# Mutating a minibinder against a DUF177 domain protein

The target was a DUF177 domain-containing protein from a Chloroflexota bacterium: MEYNVSALLQERSGSTRTFLVDEQYQLQKVLGSLALMKIEHGILVTADLRVTGVGLECSSCVTQFKADLDISFQEEFMPKYHPEFGTLLPSEADDFRIDDRMVLNISEALRQYLETEIPIAPRCQQNCLGLCSGCGQNLNTDECACKEQS

The starting design was a 68-residue minibinder: NRYERAQVLVRYREDGEERAVTFTAPRSNLFPLVLQFLKQHGIRGFELEASDDDFRRSLQRRIERSLQ

Backbone model:
């Protein structure tokens, strides 16, 4: 998900471009909106996105399932050199760069923020019954004789 | 380098007590790991410690912005 920002970088601070997002990213669909705003040192990206088809594994019954996750973020993207003064901008703390072609890519921001929305213990459903401790049967789909033992 | 492994100590208060936890991971993974931890525990105030002060300040600012 790449955006050429060469023209926007030359505009006054506060100048904004808005994009609708409807893209395939890896095995997932990404829908929503982006706002790219010129700031003194680069571009402020504001995103409101829904990612559908996120493959997860249930922590209780081990079933593979898909989930839809909502993400919102703001991140500053900076070029190597200041747009107005040409001075070198800091690089060492920076996951979010505008490259030498004046291309802004949100993929790493999307990856990081998507990971913040993934539950530590995903569940295929809220009332998942899990696996039988005796035989490993998925209790959501079947019953097992182990229920009669203590 | 965002793939370089780094260590971050998170200091916070929980139930009136000072607590700390350490995360070690590639730099690009520390933001989601620390943010998820803070959200899961309902932590309102925290401080970060790391050997790279520029990274520490950037990470703390990003997390603070995301918790608001």

The site centered on a target helix carrying Arg111, Gln112, Tyr113, Glu115 and Thr116, followed by a loop from Ile118 to Ile120. The binder's helix 1 lay along this stretch, while its helix 2 faced the target's strand residues Glu75 and Phe96 and a loop around Glu92.

All structures and binding effects here were computed, and none was tested experimentally. Each round mutated the best design so far, called the template.

## Round 1: Q36R

The Q36R variant was predicted to engage the target less strongly than the template. In helix 1, Gln36 had hydrogen-bonded to the backbone of target Glu115 and Ile118 and rested against Thr116. The variant could not be placed reliably, so arginine's contacts were unknown, though it may not have replaced those bonds in this setting.

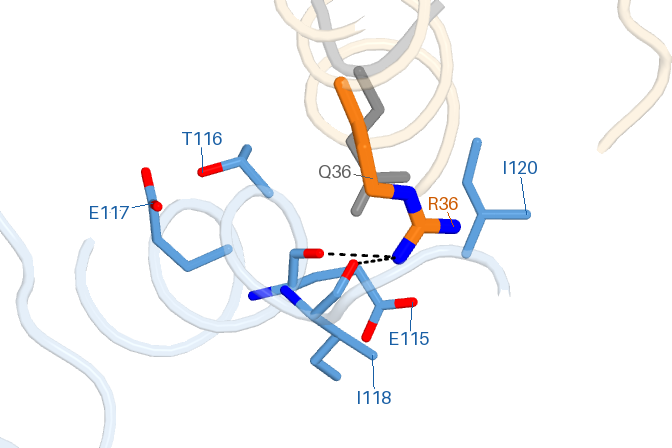
Q36R near target Glu115, Thr116, Ile118 and Ile120, with the old side chain gray, the new one orange and target residues blue. Dashes in these pictures mark polar contacts in a single prediction; the text counts only contacts that most of the models share.

## Round 2: R2E, F31D, F55Q

R2E, F31D and F55Q together were expected to lower affinity sharply. No dependable binding mode emerged. Binder Arg2 had touched target Glu108, Phe31 had lain against Tyr113 and Thr116, and Phe55 had grazed Ala93. Burying an aspartate in place of an aromatic ring is usually costly, as is pairing two acids, but neither effect was isolated.

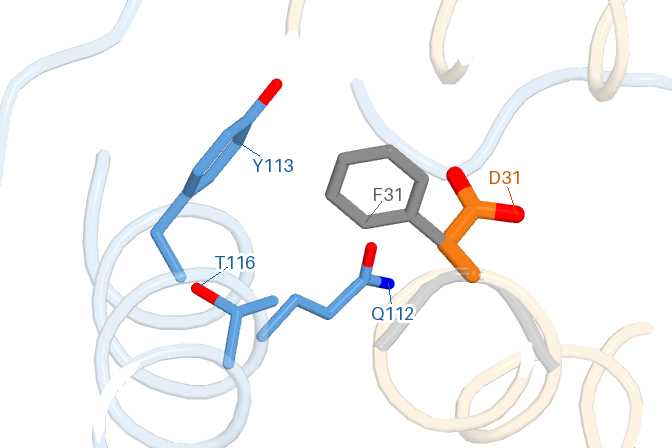
F31D overlaid on the earlier pose, with target Gln112, Tyr113 and Thr116.

## Round 3: S28D, Q36R

S28D with Q36R made for a far worse binder in the models. Its placement was uncertain. Binder Ser28 had hydrogen-bonded through its backbone to target Arg111 and Gln112, with a further bond to Arg111. Aspartate may have fitted poorly at such close range, although Q36R was already unfavorable alone.

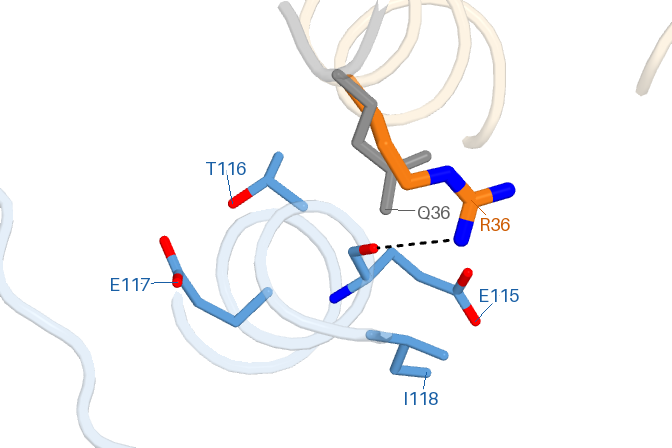
Q36R beside target Glu115, Thr116, Glu117 and Ile118.

## Round 4: L35M

L35M was a predicted gain for binding and became the template. Both leucine and methionine, in helix 1, sat against target Thr116. Binder Lys39 gained a hydrogen bond to that residue's backbone and Asp54 met target Glu92, while binder Pro32 lost touch with Thr116. The flexible, unbranched methionine perhaps let the helix settle differently.

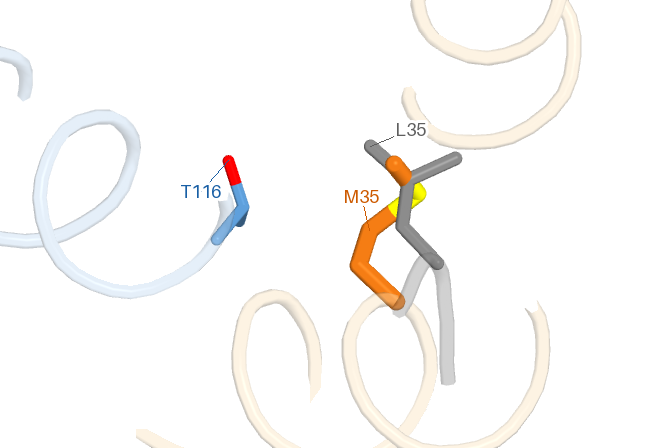
L35M next to target Thr116.

## Round 5: N29A, R65W

With N29A and R65W, the binder's modeled hold loosened greatly. No clear pose remained. Alanine could not reproduce the hydrogen bond from binder Asn29 to target Arg111. In helix 2, tryptophan replaced an arginine that had salt-bridged target Glu75 and bonded to the Gln74 backbone. Either loss, or the ring's bulk, could have been responsible.

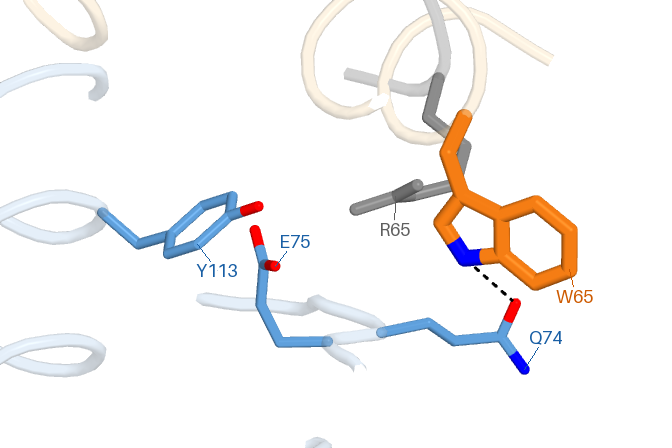
R65W with target Gln74, Glu75 and Tyr113.

## Round 6: R65V

For R65V, predicted binding came out about level with the template, which kept Arg65. Valine made no lasting target contact, so the links to target Gln74 and Glu75 appeared dispensable. That pointed to N29A or tryptophan's size as the trouble in round 5.

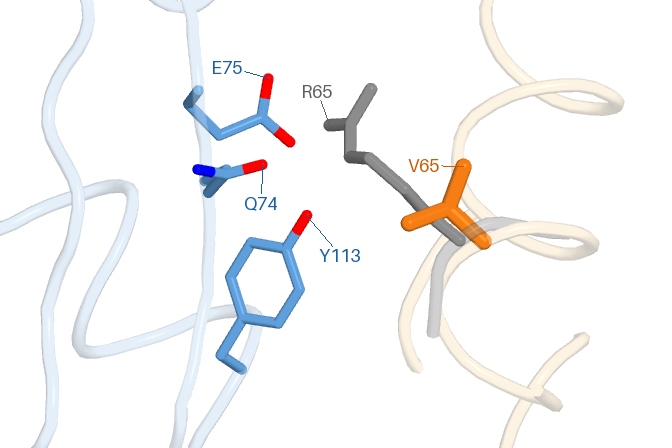
R65V with target Gln74, Glu75 and Tyr113.

## Round 7: E14L, Q36R, H41N

The E14L, Q36R, H41N variant was predicted to engage the target more strongly, and all three mutations were carried forward. Binder Arg36 traded glutamine's bond to the target Glu115 backbone for packing against Thr116 and Ile120. Binder Asn41 brushed Ile120, and position 14, in strand 1, stayed off the interface.

Binder Gln40 now contacted target Pro119 and hydrogen-bonded to the backbone of Ile118 and Ile120. This may have outweighed the contacts lost by binder Lys39, Asp54 and Arg62. Given round 1, the value of Arg36 seemed to depend on the surrounding sequence.

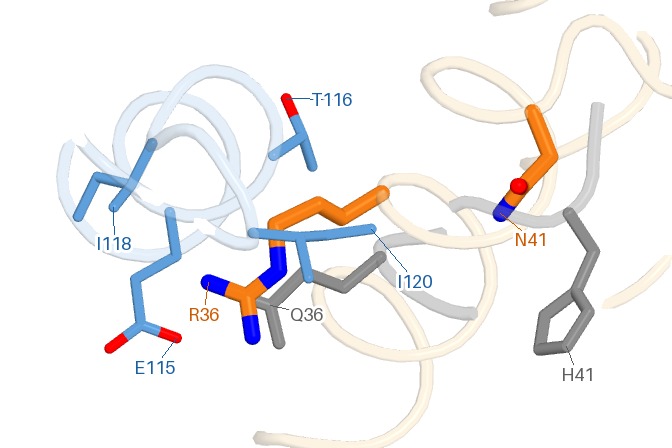
Q36R and H41N with target Glu115, Thr116, Ile118 and Ile120.

## Round 8: Q7E, N29D

Q7E and N29D were expected to raise affinity, and both joined the template. At binder position 29, a hydrogen bond to target Arg111 became a salt bridge, and binder Gln40 added a bond to the target Thr116 backbone. Position 7, in strand 1, had no stable contact before or after, making the new charge pair the likelier, though unproven, cause.

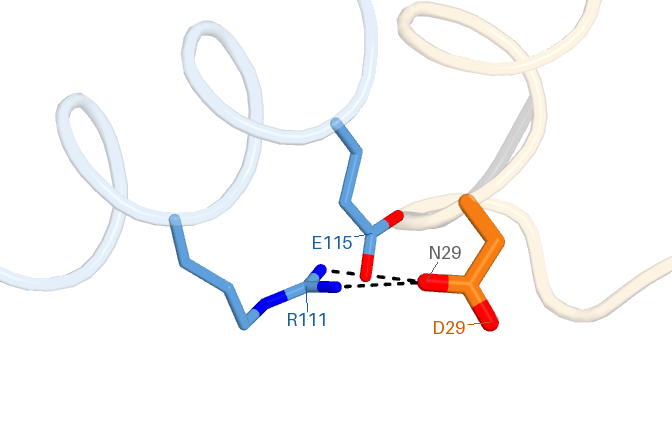
N29D with target Arg111 and Glu115.

## Round 9: S28A, M35L

S28A with M35L made for a much poorer predicted binder. Binder Ala28 kept the backbone bond to target Gln112 but lost the one to Arg111, while Leu35 still touched Thr116. Hydrogen bonds from binder Gln40 to target Thr116 and binder Ser66 to target Tyr113 also disappeared. Since M35L reversed an earlier gain, the serine's share was unclear.

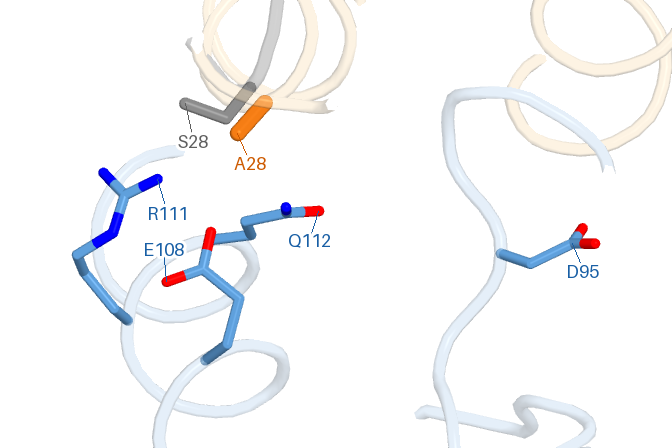
S28A among target Asp95, Glu108, Arg111 and Gln112.

## Round 10: F31Y, R36H, S58R

F31Y, R36H and S58R amounted to a large computed loss for binding. The complex could not be modeled with confidence. Tyrosine added a hydroxyl where binder Phe31 had met target Tyr113, histidine lacked the reach of Arg36 along target Thr116 and Ile120, and arginine added bulk where binder Ser58 had skimmed target Glu92. Their effects could not be separated.

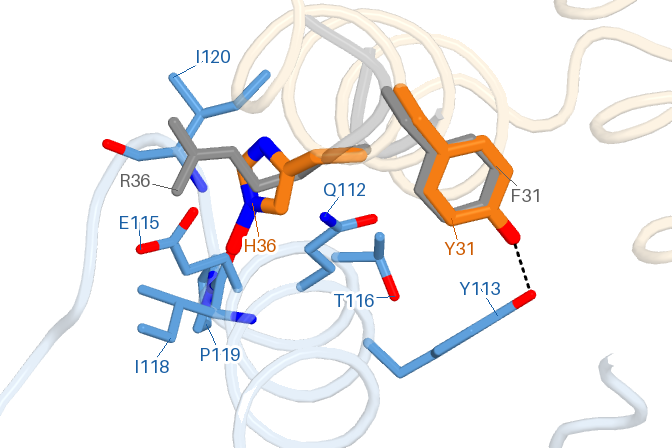
R36H and F31Y with target Gln112, Tyr113, Thr116 and Ile120.

## Round 11: S28H, R36L, R65L

With S28H, R36L and R65L, the predicted hold weakened drastically. No trustworthy pose was found. Histidine may have crowded binder position 28 against target Arg111 and Gln112, and Leu36 shortened the side chain facing target Thr116 and Ile120. Losing the bridge from binder Arg65 to target Glu75 seemed a weaker explanation, given R65V.

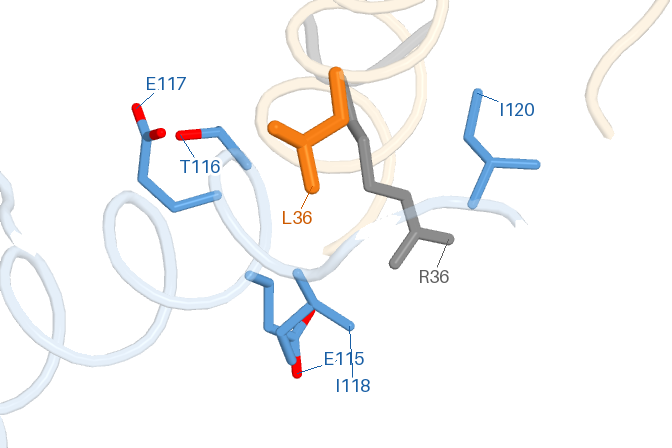
R36L overlaid on the earlier pose, with target Glu115, Thr116, Ile118 and Ile120.

## Round 12: R62A

For R62A, computed binding fell far below the template's. The binder no longer had a well-defined placement. Arg62, in helix 2, had salt-bridged target Glu75, lain against Phe96 and hydrogen-bonded to Gln112. Alanine could supply none of this, and the single mutation suggested that Arg62 was an anchor.

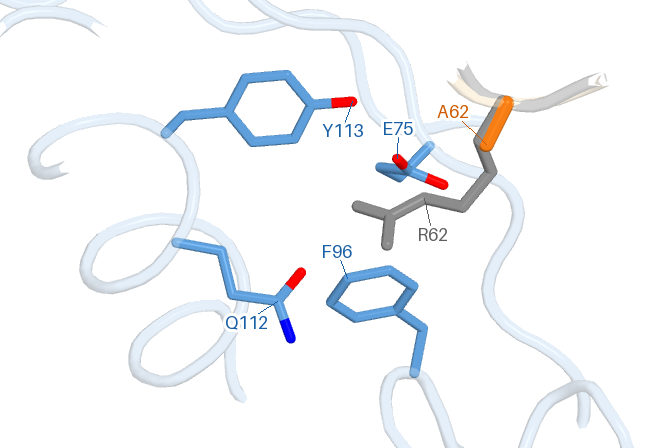
R62A overlaid on the earlier pose, with target Glu75, Phe96, Gln112 and Tyr113.

## Round 13: V10A, F37I, F55A

The V10A, F37I, F55A variant bound more strongly in the models and became the template. Binder Ala10 stayed off the interface, Ile37 grazed target Ile120 as phenylalanine had, and Ala55 came lightly against target Asp94. Binder Arg36 gained hydrogen bonds to the backbone of target Ile118 and Pro119. The mutated residues' own contacts explained little, so the smaller side chains may have acted by adjusting the binder's packing.

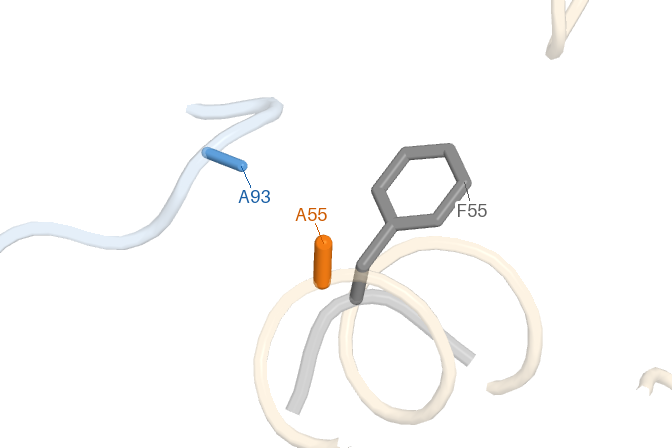
F55A near target Ala93.

## Round 14: F31M, L59Y

F31M with L59Y was expected to reduce affinity greatly. Binder Met31 only skimmed target Gln112 and Tyr113, where phenylalanine had sat firmly against Tyr113. In helix 2, Tyr59 touched and hydrogen-bonded to target Asp94, replacing leucine's backbone bond.

Binder Ser28, Met35 and Arg36 gained contacts, but Arg61 lost its bridge to target Glu92 and Ser66 its bond to target Tyr113. Poorer packing around Tyr113 was a plausible cause, though Tyr59 could have contributed.

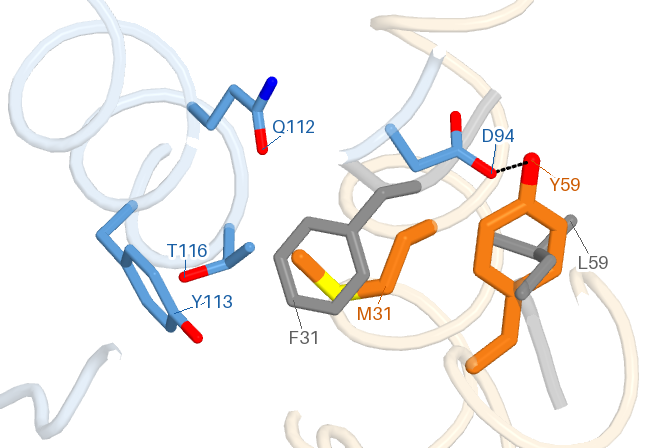
F31M and L59Y with target Asp94, Gln112, Tyr113 and Thr116.

## Round 15: Q40Y

Q40Y made for a far weaker binder by prediction. Binder Gln40 had hydrogen-bonded to the backbone of target Thr116, Ile118 and Ile120 while touching Pro119 and Ile120. Tyrosine kept only the packing against Ile120, and a new contact from binder Arg36 to target Glu115 did not compensate. An amide, which both donates and accepts hydrogen bonds, apparently suited this exposed backbone better than a ring.

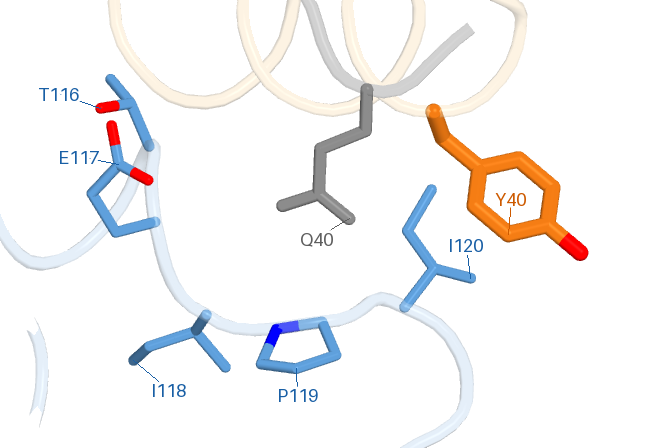
Q40Y along target Thr116 through Ile120.

## Round 16: K39Q, R61N, R62Q

K39Q, R61N and R62Q were a heavy predicted loss for binding. The pose became unreliable. These binder residues had formed salt bridges with target Glu117, Glu92 and Glu75, respectively, which neutral amides could not preserve. Given R62A, losing Arg62 might alone have been enough.

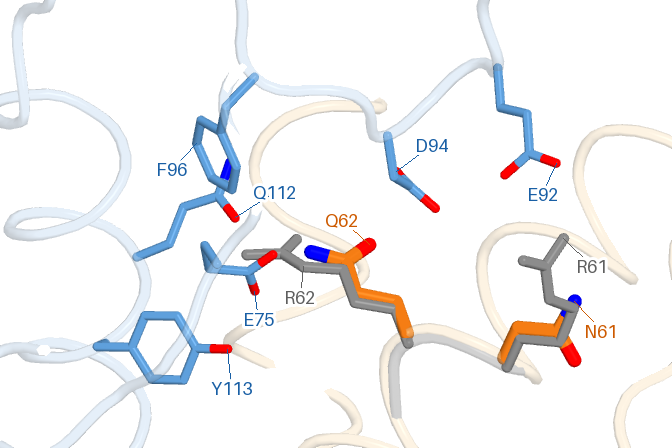
R62Q and R61N overlaid on the earlier pose, with target Glu75, Glu92, Phe96 and Gln112.

## Round 17: L59A

With L59A, the modeled hold loosened. Binder position 59 lost its backbone bond to target Asp94, and binder Ser66 lost its bond to target Tyr113, although binder Leu33 and Arg36 picked up contacts with target Glu115. Alanine has the same backbone groups, so leucine's side chain probably helped position helix 2.

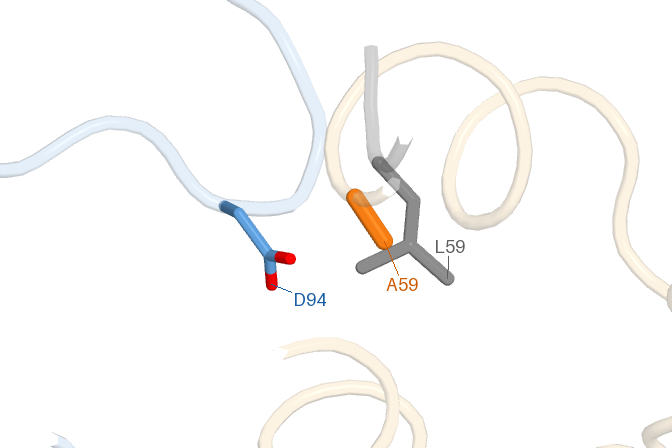
L59A near target Asp94.

## The final design

The best design came from round 13 and carried Q7E, V10A, E14L, N29D, L35M, Q36R, F37I, H41N and F55A. It was predicted to bind far better than the start, with a confidently modeled interface.

Its sequence was: NRYERAEVLARYRLDGEERAVTFTAPRSDLFPLVMRILKQNGIRGFELEASDDDARRSLQRRIERSLQ

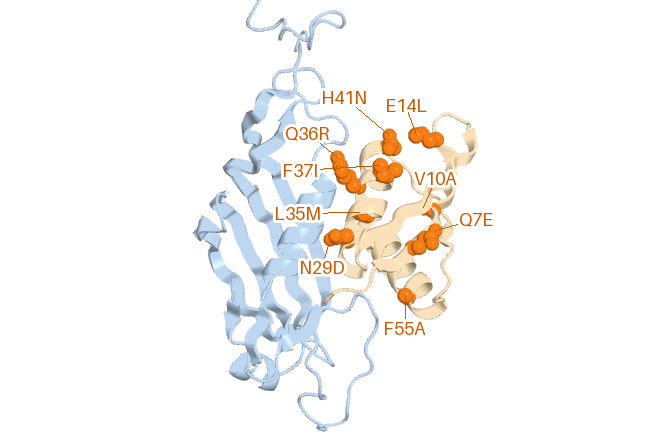
The final complex, with the target pale blue, the binder pale orange and side chains that differ from the start as orange spheres.

## What this target wants

The predictions most clearly favored binder Arg62, spanning target Glu75, Phe96 and Gln112, and binder Gln40, bonding to the target backbone from Thr116 to Ile120. Single mutations also supported Met35 against target Thr116 and Leu59 beside target Asp94.

Combined mutations gave less direct support for serine at binder position 28, an acid at 29 facing target Arg111, and phenylalanine at 31 against target Tyr113. Arg36 suited the target's Ile118–Ile120 loop, but was favored only alongside other changes. Binder Lys39 and Arg61 complemented target glutamates without being tested alone, while Arg65 could give way to valine.

The models argued against shortening Arg62 or Leu59, putting tyrosine at 40 and, more tentatively, replacing Ser28 or Phe31.